The target is the thiamine S protein from Bacteroidota.

Target sequence: MATVIIPTPLRKFTDQQASVKLDAETVQAAIDRLIELYPVLAQHLLDKEGQVRAFVRIFLEDEDILALDGPNTALKSDSTLSIIPAIAGGIDL

Starting nanobody (VHH), numbered sequentially along the chain: EVQLVESGGGLVQPGGSLRLSCAASGFTFSSYYMSWVRQAPGKGLEWIGRISPSGIAIYNPSLQSLVTISRDNSKNTLYLQMNSLRAEDTATYYCARNSKKLWGNDYWGQGTTVTVSS

Co-folded model of the target and the binder:
Amino acid sequence: MATVIIPTPLRKFTDQQASVKLDAETVQAAIDRLIELYPVLAQHLLDKEGQVRAFVRIFLEDEDILALDGPNTALKSDSTLSIIPAIAGGIDL
Amino acid sequence: EVQLVESGGGLVQPGGSLRLSCAASGFTFSSYYMSWVRQAPGKGLEWIGRISPSGIAIYNPSLQSLVTISRDNSKNTLYLQMNSLRAEDTATYYCARNSKKLWGNDYWGQGTTVTVSS
């Protein structure tokens, strides 16, 4: 299972968990699974078109996934994803 | 050429149900995430949900109890089932293909209009 690190301001929406373990083969699948488990996260992570907001960065280990294969970036069972809002607190734009 | 064509819109009474279809062509439909997005008259876009290639769907939480997204990969068709429709569900409904390379939808249909009115 991959591990998704939850930014501190969003942990109130993941039962106070700092990380969530989930089964996913790609970054897109991991984000979708996370939202399936914690639907309120959609309002904070996704824009009006249902896509990851421009001010939210996602890293696989220490690499921005946009420098890899983007949403289709493959995950391994020991992969760690980090969700990093560009503006502290995930300000909704 | 990638094409997405929505159908099934029309007039429906409050409390009614409607199923929309999106016929896809020009790409390997079974390998793409697909989305439904709507736009009420005079309003911005509102994401309805997304479905994986294998058929796992996630939804806008505000709509989750009212909608079901499914797909039939053998027919290259995406579906949106809507139930218990209200006047506020009046909108143009768009089918969209999610990009594999970037966040975002890279192709959109022209939309089908649903009007919920008595």

All structures and binding outcomes here come from computer modelling of the interface, and none was measured.

## Variant 1: W103Y

The binder's W103, in CDR3, rests against a hydrophobic patch formed by target V27, V52, I58, I65 and P71. With tyrosine in its place, the nanobody is predicted to bind far worse than the parent sequence, the best design so far. No reliable binding mode emerges, which suggests that a smaller, more polar aromatic cannot cover the patch.

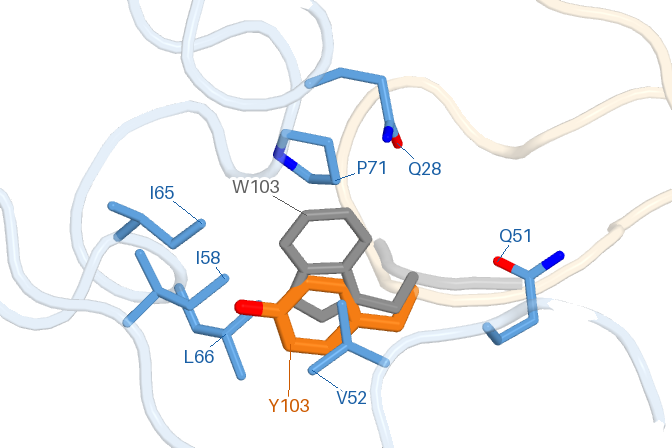
W103Y among target V52, I58, I65 and P71, with the old side chain in gray, the new one in orange and target residues in blue. These views use one predicted model apiece and draw its polar contacts as dashes; a bond that most other predictions lack is treated as absent in the text.

## Variant 2: R50L

In CDR2, binder R50 forms a salt bridge with target D32, hydrogen-bonds to the backbone of target G50 and touches target Q28. Predicted binding is far worse with leucine, and the model cannot place the variant with confidence. Leucine can make neither polar interaction, the likely cause, so R50 stays.

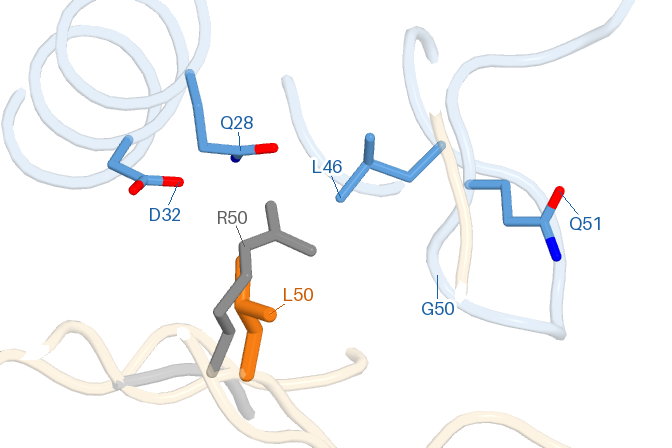
R50L near target Q28, D32 and G50.

## Variant 3: W103R

Arginine replaces the binder tryptophan that covers the patch around target V52 and I65. This variant is predicted to bind far worse, and its position on the target is uncertain. Arginine is long, but its charged tip is probably a poor partner for nonpolar side chains.

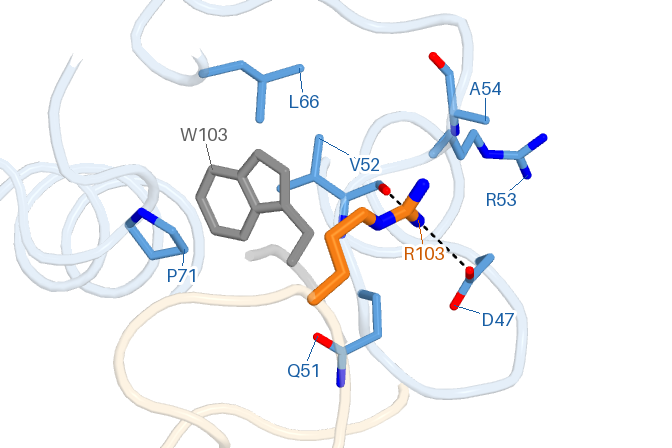
W103R with target V52, R53, L66 and P71.

## Variant 4: Y33N

Binder Y33, in CDR1, lies against target Q28. Mutating it to asparagine makes predicted binding worse, and tyrosine is retained. There is no dependable structure to inspect, but the short amide may lack the ring's reach and surface.

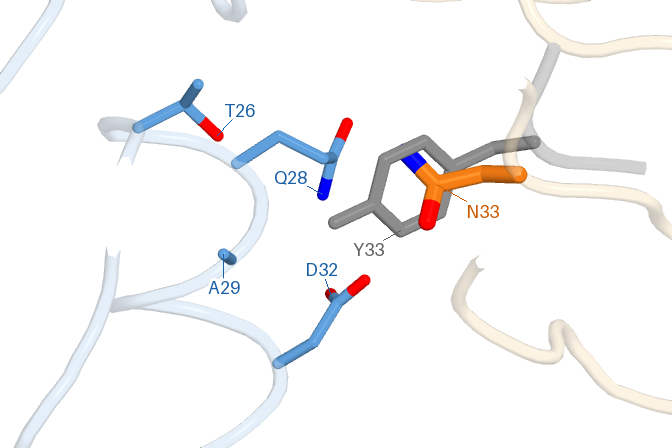
Y33N beside target T26, Q28, A29 and D32.

## Variant 5: W103Q

This mutation puts a neutral amide where binder W103 meets the hydrophobic patch. The prediction is far worse binding, with no well-defined complex. Since glutamine is uncharged, the losses at this position seem to reflect the missing indole ring more than any added charge.

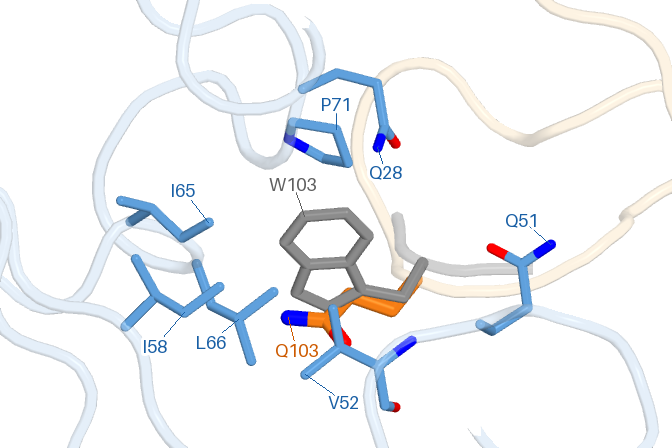
W103Q among target V52, I58, I65 and P71.

## Variant 6: Y33S

Serine keeps a hydroxyl at binder position 33 but removes the ring that touches target Q28. The variant is predicted to bind worse than the parent sequence. Its placement is unresolved, although the two small polar replacements together suggest that tyrosine's bulk is useful.

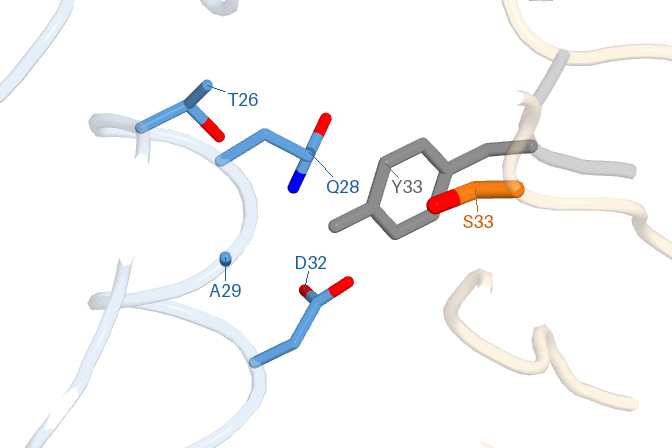
Y33S near target T26, Q28, A29 and D32.

## Variant 7: I56L

Binder I56, in CDR2, only grazes target E36. With leucine there, the nanobody is predicted to bind about the same, and the parent sequence stands. Leucine makes equally marginal contact, so reshaping a nonpolar group beside this carboxylate appears to matter little.

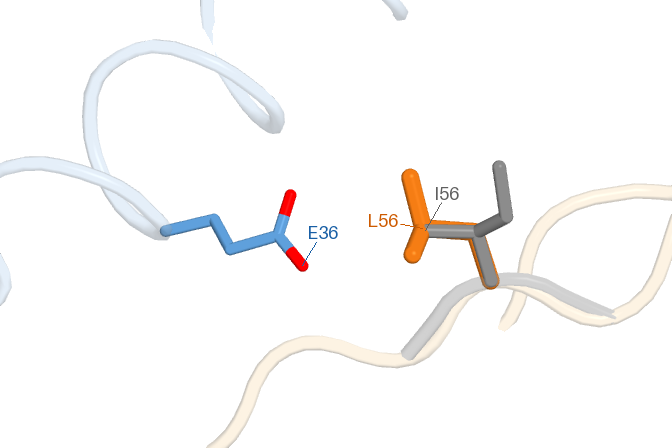
I56L next to target E36.

## Variant 8: L102E

Glutamate replaces binder L102, a CDR3 residue in faint contact with target P71. This variant is predicted to bind better and becomes the parent sequence. E102 merely brushes target L66 and P71, so the contacts do not explain the gain. A charged side chain may simply suit a position that is left largely facing water.

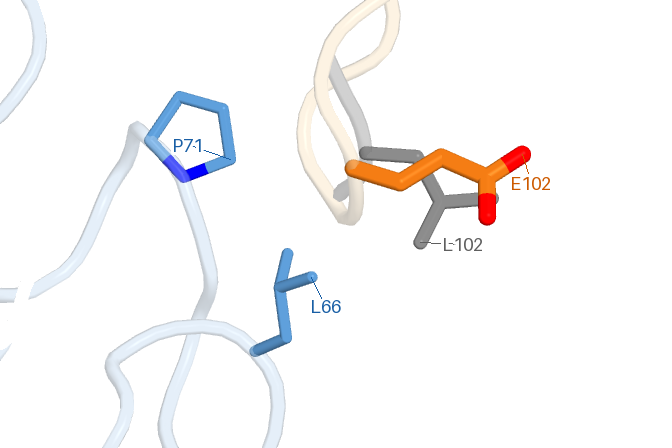
L102E with target L66 and P71.

## Variant 9: S35T

Binder S35, in CDR1, is just within reach of target Q51, and threonine adds a methyl group. Predicted binding is essentially unchanged, so serine stays. T35 skims target E49 as well as Q51, presumably too lightly to contribute.

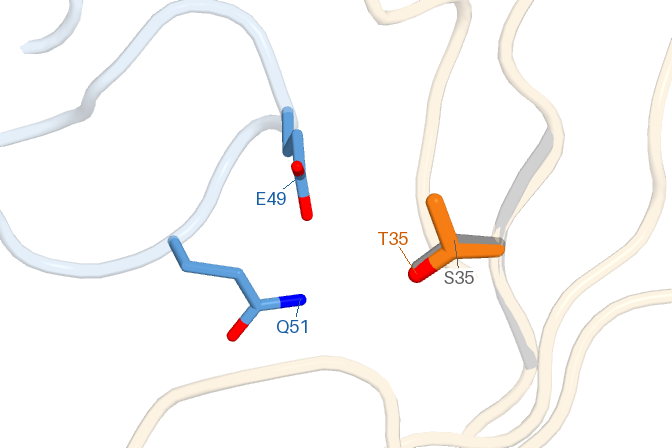
S35T near target E49 and Q51.

## Variant 10: N105Q

In CDR3, binder N105 hydrogen-bonds to target Q51. Glutamine offers the same amide on a chain one carbon longer, and is predicted to bind far worse. The model finds no convincing arrangement for the complex. The hydrogen bond probably depends on the amide sitting at just the right distance.

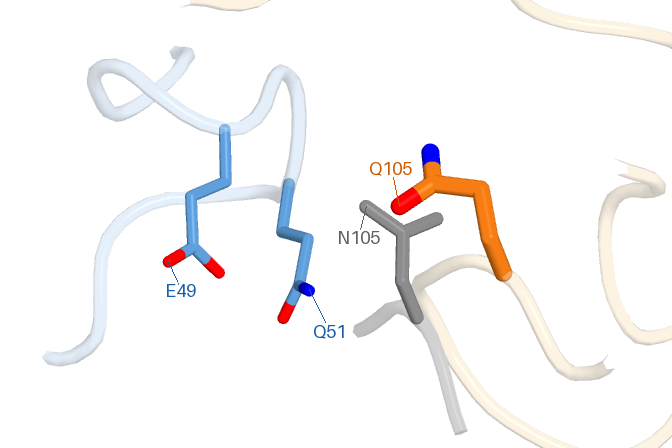
N105Q beside target E49 and Q51.

## Variant 11: R50K

Lysine preserves the charge of binder R50, which in the parent sequence lies against target Q28 and D32, pairs with D32's carboxylate and bonds to the target G50 backbone. The variant is predicted to bind worse and is set aside.

K50 keeps both polar interactions but loses the packing. Elsewhere, binder Y33 gains a hydrogen bond to target D32, and binder W47 and I58 reach target K48 and I35, respectively. These additions do not make up the difference, suggesting that arginine's broad, flat guanidinium supplies fit as well as charge.

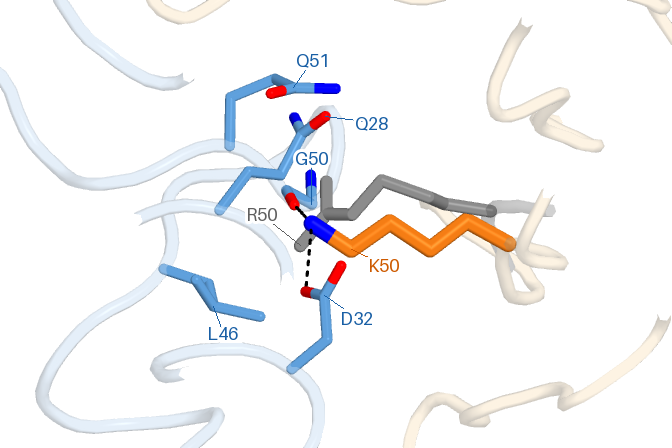
R50K with target Q28, D32 and G50.

## Variant 12: N105K

Binder N105, the hydrogen-bond partner of target Q51, becomes lysine. Binding is predicted to be worse. K105 bonds to the backbone of target E49 instead, while binder R50, P61 and W108 lose their respective contacts with target Q28, P39 and E49. The longer side chain may find its new partner at the price of shifting the interface.

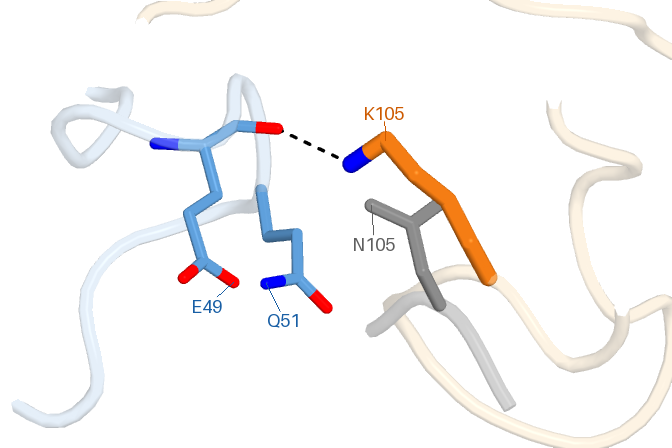
N105K near target E49 and Q51.

## Variant 13: I56R

Arginine replaces binder I56, which has no consistent target contact in the current parent sequence. The result is predicted to bind far better, and I56R is carried forward with L102E.

R56 forms a salt bridge with target E36 and lies along target R33, while binder I58 gains contact with E36 too. The new ion pair and added packing on this target helix apparently outweigh any repulsion between the two arginines.

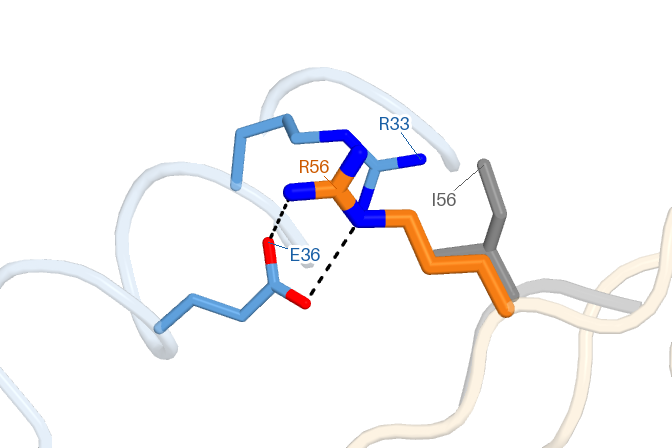
I56R with target R33 and E36.

## Variant 14: W103E

Binder W103 now touches target Q28 as well as V27, V52, I58, I65 and P71. Exchanging it for glutamate gives far worse predicted binding and no trustworthy pose. A carboxylate is likely costly to bury here, and having R56 does not rescue the variant.

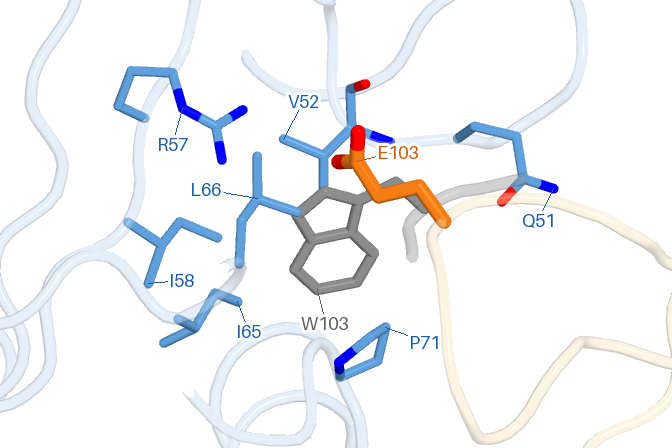
W103E among target V52, R57, I58, I65 and P71.

## Variant 15: N105M

Methionine puts a flexible, nonpolar chain where binder N105 bonds to target Q51. The nanobody is predicted to bind far worse, and its orientation is left in doubt. Taken with glutamine and lysine, this points to a need for a side chain that is both short and polar.

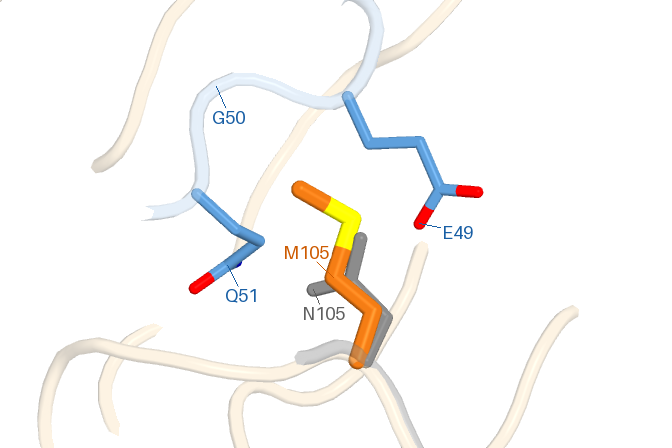
N105M, laid onto the parent sequence's pose, with target E49, G50 and Q51.

## Variant 16: W103L

Leucine keeps binder position 103 hydrophobic but is smaller than the tryptophan spanning the target patch. It is predicted to bind far worse. L103 reaches only target L66 and P71, giving up the rest of the patch, and binder R50 loses contact with target Q28. Hydrophobicity alone seems insufficient without the size and shape of the indole.

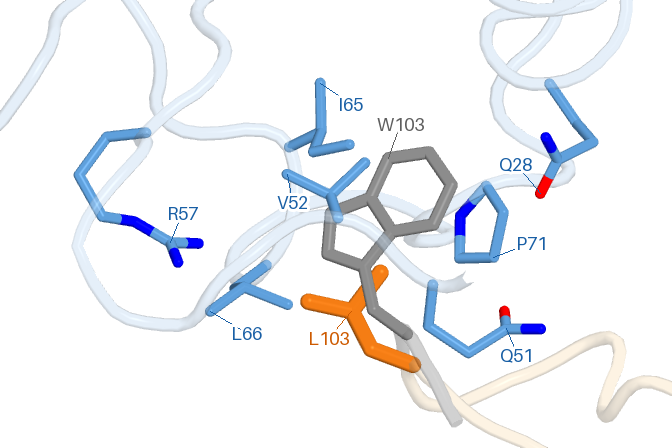
W103L near target V52, I65, L66 and P71.

## Variant 17: R56M

Binder R56 leans on target R33 and pairs with target E36, and methionine offers a long chain without the charge. Predicted binding is worse, so arginine stays. M56 touches target D32 and E36 but cannot form a salt bridge, and binder R50 slips off target Q28. Together with isoleucine and leucine, this implies that positive charge accounts for much of arginine's advantage.

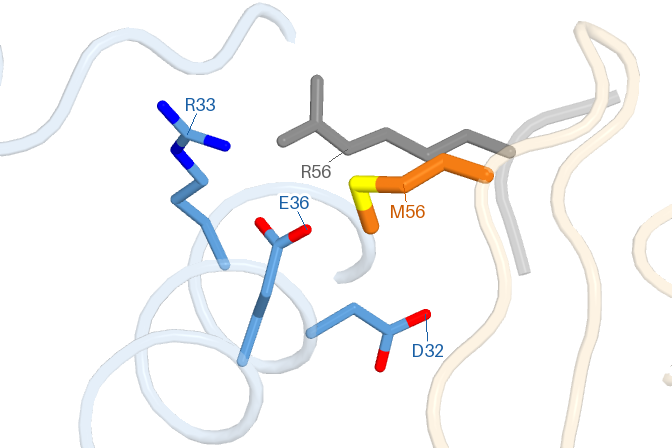
R56M beside target D32, R33 and E36.

## Variant 18: G104R

Binder G104, in CDR3, hydrogen-bonds through its backbone to target Q51. With arginine here, the variant is predicted to bind better, and the mutation is kept.

R104 preserves the backbone bond and shows no side-chain contact of its own. Elsewhere, binder N98 gains a hydrogen bond to target Q51, binder N105 gains one to the target E49 backbone, and binder L45 meets target K48, although binder R50 loses its contact with target Q28. The benefit may be indirect, with the loop settling more favorably once the flexible glycine is gone.

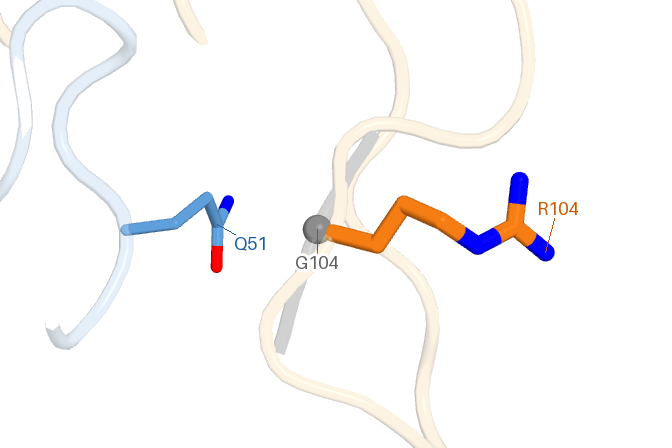
G104R next to target Q51.

## The resulting design

The best design carries I56R/L102E/G104R and is predicted to bind far better than the starting nanobody, with a confidently modelled interface.

Final sequence: EVQLVESGGGLVQPGGSLRLSCAASGFTFSSYYMSWVRQAPGKGLEWIGRISPSGRAIYNPSLQSLVTISRDNSKNTLYLQMNSLRAEDTATYYCARNSKKEWRNDYWGQGTTVTVSS

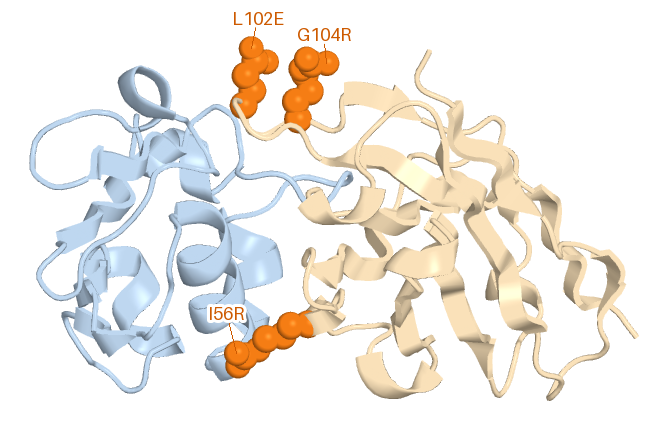
The whole final complex, with the target in pale blue, the binder in pale orange and the I56R/L102E/G104R side chains as orange spheres.

## What the target wants

The predictions favor tryptophan at binder position 103, covering target V27, V52, I58, I65 and P71. They also favor arginines at binder positions 50 and 56, paired with D32 and E36 on the target helix. Target Q51 is best served by a short amide at binder position 105, supported by binder N98 and the backbone of position 104. Tyrosine is preferred at binder position 33, against target Q28. Binder E102 and R104 help for less certain reasons.

Other contacts in the final model are untested by mutation. Binder framework residues L45, W47 and W108 line the target loop from L46 to G50, binder I58 rests on target D32, I35 and E36, and binder P61 meets target P39 and A42. Binder K100 makes a backbone hydrogen bond with target N72, and binder K101 a salt bridge with target D69.

On the binder, the predictions argue against smaller or charged residues at 103, longer ones at 105, small polar ones at 33 and nonpolar ones at 50 or 56. Even conservative mutations such as W103Y, R50K and N105Q are predicted to weaken binding, so side-chain shape and reach appear to matter alongside chemical class.